# Side-chain replacements in a nanobody against a Vibrio chalcone isomerase domain protein

The starting design was a 119-residue nanobody, modelled with its CDR3 lying across a hydrophobic patch between the strands and a helix of the target, a chalcone isomerase domain-containing protein from Vibrio.

Target sequence: MKKYAGILMFGILMAANAQSSTPSSQDNQDWDGWKTVGKSSLSWLFFDIYKSELKTPDGIYKESGDVSPHPMALLINYLRDIPKQQLLDVTQEQWEHLGYSKEQRDDWIATLSGIYPDINKGERLVYVSDGENGQFIFYDSQNKANHLGDITSEQLNDAFLSIWFSPDTEYPKHRQQLIGQQTLGKRR

Starting design: QVQLVESGGGVVQPGRSLRLSCAASGFDFEDYPVGWYRQAPGKQRELVAYIIDRDGETRYADSVKGRFTISRDNSKNTMYLQMNSLKPEDTAVYYCARANYLRPRGIKWGQGTQVTVSS

Numbering runs sequentially along each chain, not by an antibody scheme. The nanobody's Y101, L102 and P104 covered a surface that included target L42, W44, I49, I82, L87 and V90, while its R103 paired with target E93 and E170. CDR2 leaned on the target's W44–F47 stretch, and CDR1 met the start of the helix around target Q86.

All structures and changes in binding described here were computed, not measured. Each variant was made from, and compared with, the best design so far, the incumbent.

## N100→G and R105→S

In CDR3, N100 only grazed target Q86, D89 and V90, while R105 lay against target E170 and Y171 and hydrogen-bonded to the E170 backbone. Replacing both lowered predicted affinity.

S105 bonded to E170 and the G100 backbone to target W44, but the nanobody's P33 and Y101 lost their packing against W44. Glycine may have loosened the loop, although this pair alone could not assign blame.

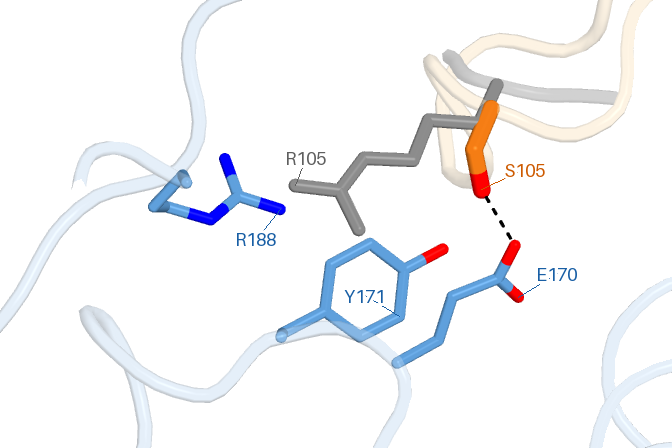
R105→S beside target E170 and Y171, with the old side chain gray, the new one orange and target residues blue. Only one of the repeated predictions is pictured each time, with dashes for its possible hydrogen bonds; the text goes by what most predictions agree on, which may be fewer bonds.

## Y50→R and E57→N

The nanobody's Y50, in CDR2, rested on target W44 and L45, and its E57 touched target F47 and formed a salt bridge with R80. The variant scored far below the incumbent.

It could not be placed on the target with confidence. Putting a charge against a hydrophobic surface and removing a salt bridge were both plausible causes.

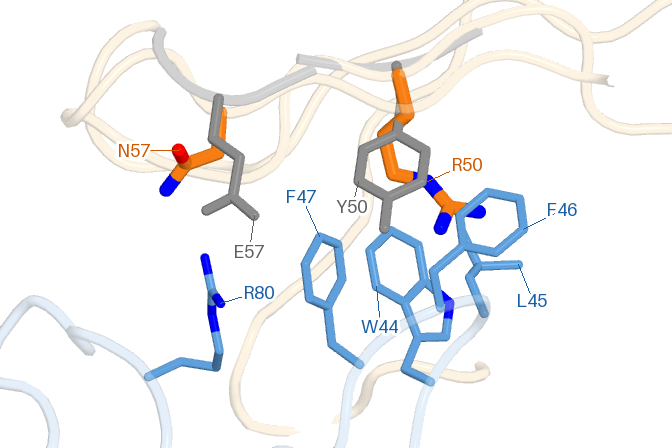
Y50→R and E57→N laid onto the earlier design's pose, near target W44, L45, F47 and R80.

## R105→G

This replacement removed the CDR3 side chain lying against target E170 and Y171. It was predicted to be tolerated, and the incumbent stayed.

G105 made no steady contact, so the arginine apparently contributed little overall. That pointed to N100→G as the likelier culprit in the earlier pair, though serine at 105 was not tried alone.

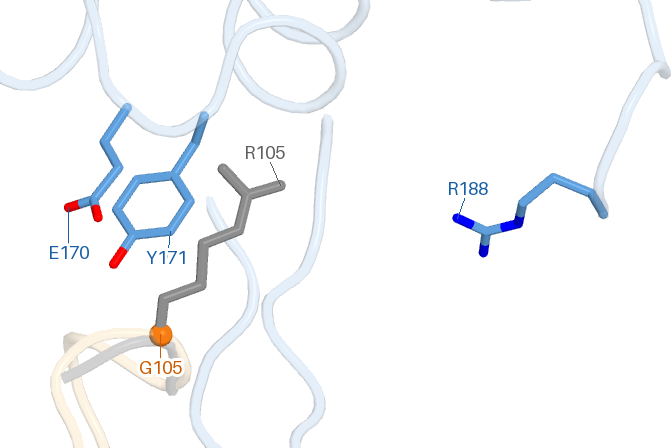
R105→G beside target E170, Y171 and R188.

## L102→E

L102 of CDR3 sat among the target's Y50, I82, L87 and V90. Glutamate here was predicted to be severely damaging.

No reliable binding pose emerged. A carboxylate entering this largely nonpolar pocket would have to shed its water without a compensating charge, which probably explained the loss.

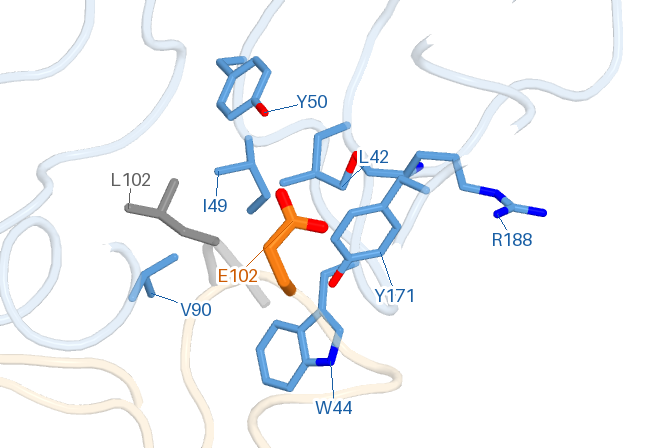
L102→E laid onto the earlier design's pose, near target W44, I49, Y50 and V90.

## P104→N

The ring of P104 in CDR3 fitted against target L42, W44 and Y171. With asparagine, the design came out behind in the prediction.

N104 hydrogen-bonded to W44, and its neighbors rearranged their contacts with target E170 and Y171. The new polar interactions seemingly did not repay the loss of proline's packing and backbone rigidity.

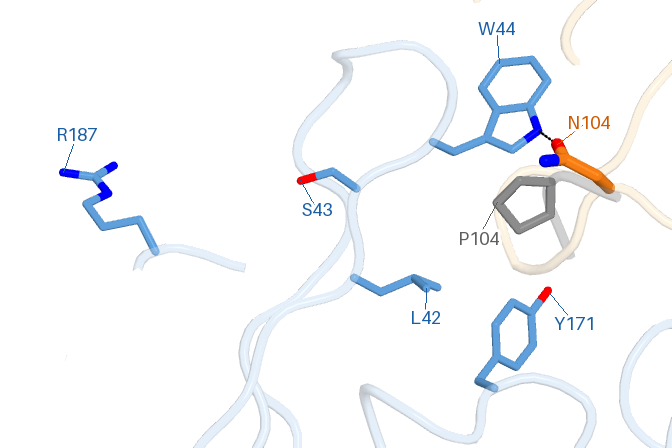
P104→N beside target L42, W44 and Y171.

## Y101→R and R105→E

Within CDR3, Y101 contacted target W44, I49 and I82, and R105 contacted target E170 and Y171. Predicted affinity was essentially unchanged, and neither replacement was kept.

R101 still touched I82, and it hydrogen-bonded to target Q86 and, through its backbone, to W44. E105 bonded to Y171 but sat near the like-charged E170. Gains and losses may have cancelled.

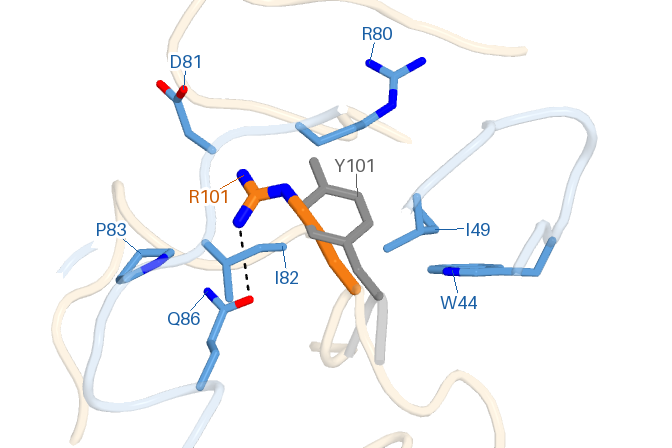
Y101→R among target W44, I49, I82 and Q86.

## D31→N and Y101→L

D31 in CDR1 touched target P83 and made a backbone hydrogen bond to Q86, while the nanobody's Y101 covered target W44, I49 and I82. Together the replacements were expected to enhance affinity, and the variant became the incumbent.

N31 kept the aspartate's contacts. L101 kept the tyrosine's partners and added a backbone hydrogen bond to Q86, whose own backbone now bonded to the nanobody's N100. The smaller leucine may have let CDR3 settle against the helix, but removing the charge at 31 could also have helped.

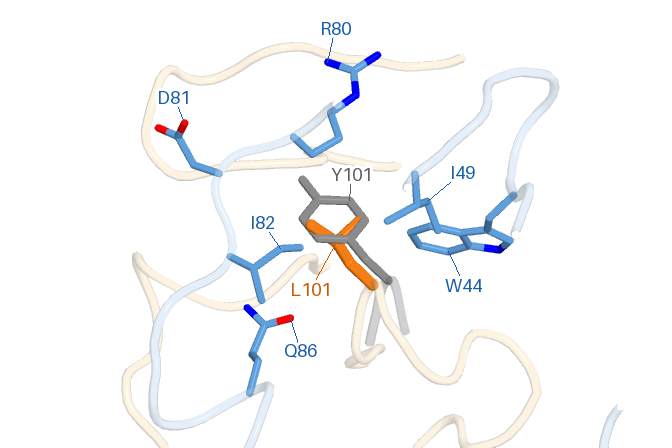
Y101→L among target W44, I49, I82 and Q86.

## D55→K

D55 in CDR2 sat close to another acid, target D81. Lysine scored above the incumbent and was carried forward.

K55 formed a salt bridge with D81, and the nanobody's L101 picked up contact with target F47. The simplest reading was that a repulsion had become an attraction.

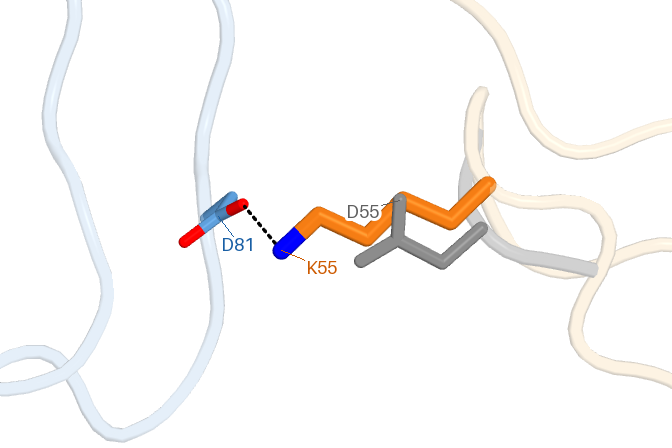
D55→K beside target D81.

## N31→D and N100→S

The nanobody's N31 touched target P83 and Q86, and its N100 lay against Q86, bonding to that residue's backbone. This pair was expected to reduce affinity and was dropped.

The restored D31 made the same contacts as asparagine, whereas S100 had no stable partner. Serine may have been too short to hold the helix, although the returning charge at 31 could not be excluded as a cause.

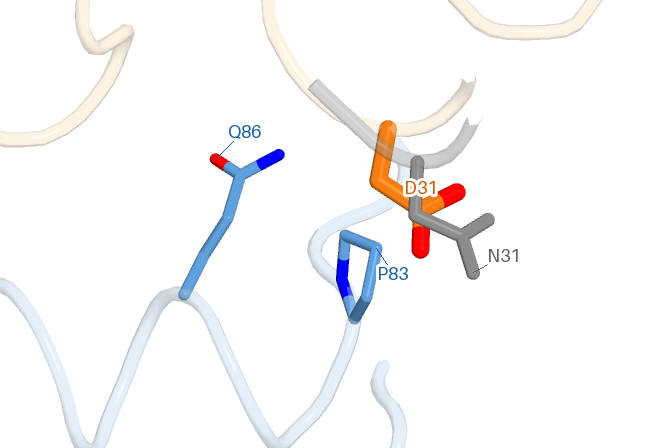
N31→D beside target P83 and Q86.

## Y32→F

Y32 in CDR1 rested on target Q86 and hydrogen-bonded to D89 and the backbone of Q85. Phenylalanine came out ahead in the prediction and joined the incumbent.

F32 packed against all three helix residues. The nanobody's D28 and N31 also gained contact with Q85, D28 with a hydrogen bond, though its R98 lost a salt bridge to target E93. Removing the hydroxyl probably let CDR1 fit the helix more closely, outweighing the bonds given up.

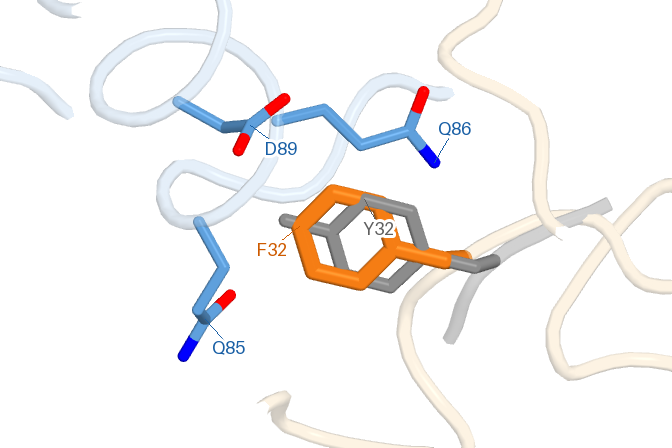
Y32→F against target Q85, Q86 and D89.

## P33→N and R98→T

P33 in CDR1 only brushed target Q86, while R98 at the base of CDR3 formed a salt bridge with target D89. Predicted affinity was much lower with both replaced.

Neither new residue held a contact, and the nanobody's D28 and N31 came away from target Q85. Losing the salt bridge, proline's restraint on the loop, or both may have unseated CDR1.

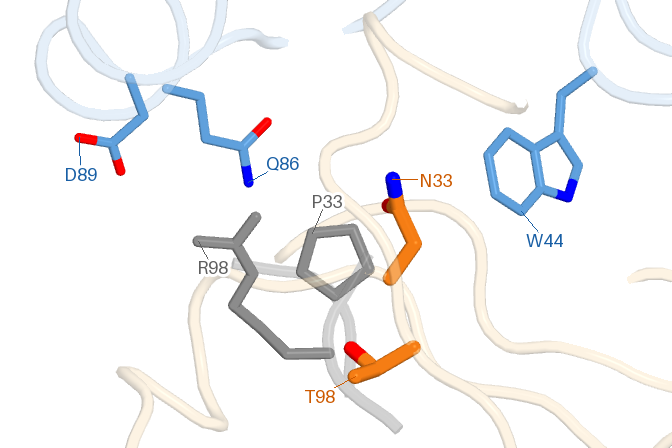
R98→T and P33→N with target W44, Q86 and D89.

## I52→L

I52 in CDR2 leaned on target F47. Leucine scored level with the incumbent, so isoleucine stayed.

L52 met the same ring, as now did the nanobody's L101. The position seemed to accept either branching of a medium-sized hydrophobic side chain.

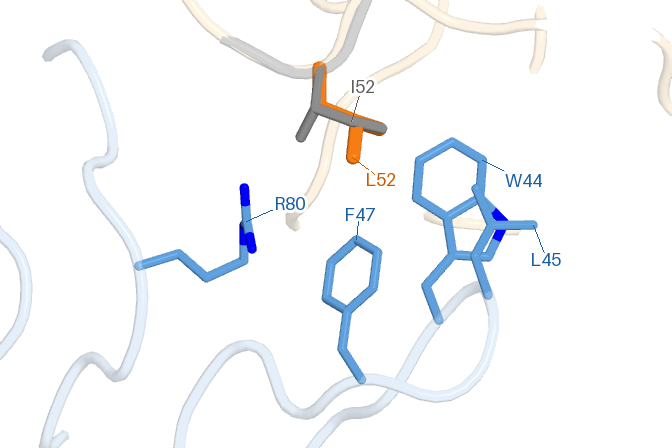
I52→L near target W44, L45 and F47.

## D28→T and N100→S

D28 in CDR1 packed against and bonded to target Q85, and N100 in CDR3 bonded to target D89 and the Q86 backbone. The variant fell far behind in the prediction.

T28 scarcely reached Q85, and the nanobody's N31 and F32 lost that residue too. S100 bonded to Q86 but not D89. A weaker hold on the helix was the likely cause. Both variants containing S100 had fared poorly, but neither isolated it.

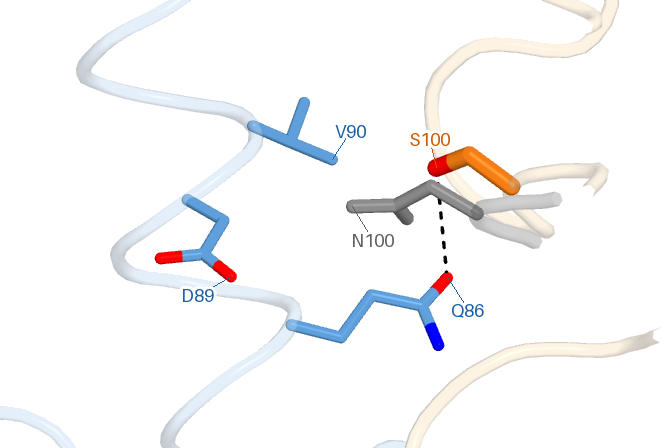
N100→S beside target Q86, D89 and V90.

## F32→R and R103→G

F32 of CDR1 covered target Q85, Q86 and D89, while R103 of CDR3 lay along target V90 and bridged to E93 and E170. These replacements were expected to reduce affinity sharply.

R32 paired with D89, but G103 offered only a backbone hydrogen bond to target W44. CDR1 lost contacts with target P83 and Q85, and the nanobody gained others at target L45 and F46. This suggested that it had shifted once its anchors on the helix were gone.

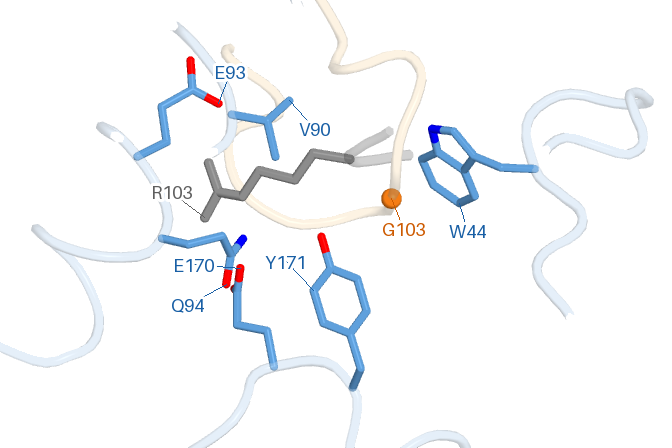
R103→G with target W44, V90, E93 and E170.

## N31→Q

N31 in CDR1 touched target P83 and Q85 and bonded through its backbone to Q86. Glutamine left predicted affinity about the same and was not adopted.

Q31 reproduced those contacts, although the nanobody's D28 lost its hold on Q85. Side-chain length at 31 apparently mattered little, and the D28 contact looked dispensable in this setting.

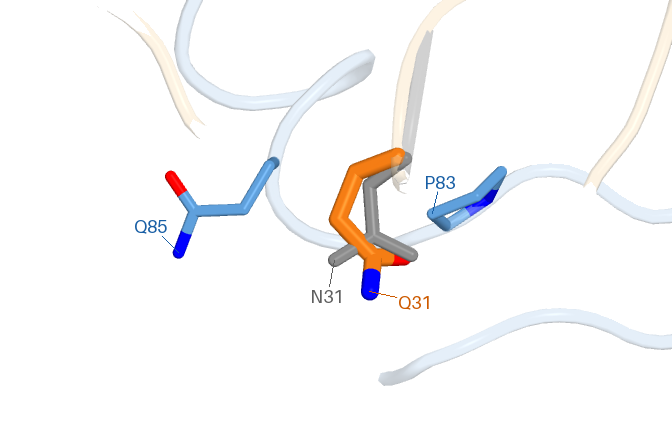
N31→Q beside target P83 and Q85.

## The design with D31→N, Y32→F, D55→K and Y101→L

The best design overall carried these four replacements. Its predicted affinity was far higher than that of the start, and its interface was modelled with confidence.

Final design: QVQLVESGGGVVQPGRSLRLSCAASGFDFENFPVGWYRQAPGKQRELVAYIIDRKGETRYADSVKGRFTISRDNSKNTMYLQMNSLKPEDTAVYYCARANLLRPRGIKWGQGTQVTVSS

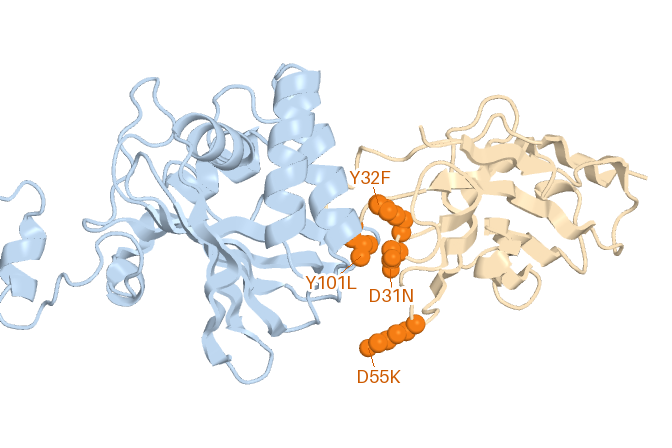
The whole final complex, with the target pale blue, the nanobody pale orange and the side chains that differ from the start as orange spheres.

## What this target wants from a binder

The predictions favored a nonpolar CDR3 core, with leucine at 101 against target W44, I49 and I82, leucine at 102 in the pocket by target L87 and V90, and proline at 104 over target L42 and W44. CDR2 extended that surface with its Y50 on target W44 and either isoleucine or leucine at 52 on target F47.

Along the target helix, they favored phenylalanine at binder position 32 and, less certainly, a hydrogen-bonding asparagine at 100. Around the rim, the best design matched charges: binder K55 with target D81, binder D53 and E57 with target R80, binder R98 with target D89, and binder R103 with target E93 and E170. Of these, only K55 was tested alone. Binder position 105 was permissive, and 31 took either amide.

The predictions argued against a charge in the pocket at 102, a polar substitute for proline at 104, and an acid facing target D81. They also disfavored paired replacements that stripped away a salt bridge together with an aromatic ring or a proline, and new hydrogen bonds did not reliably make up for lost packing.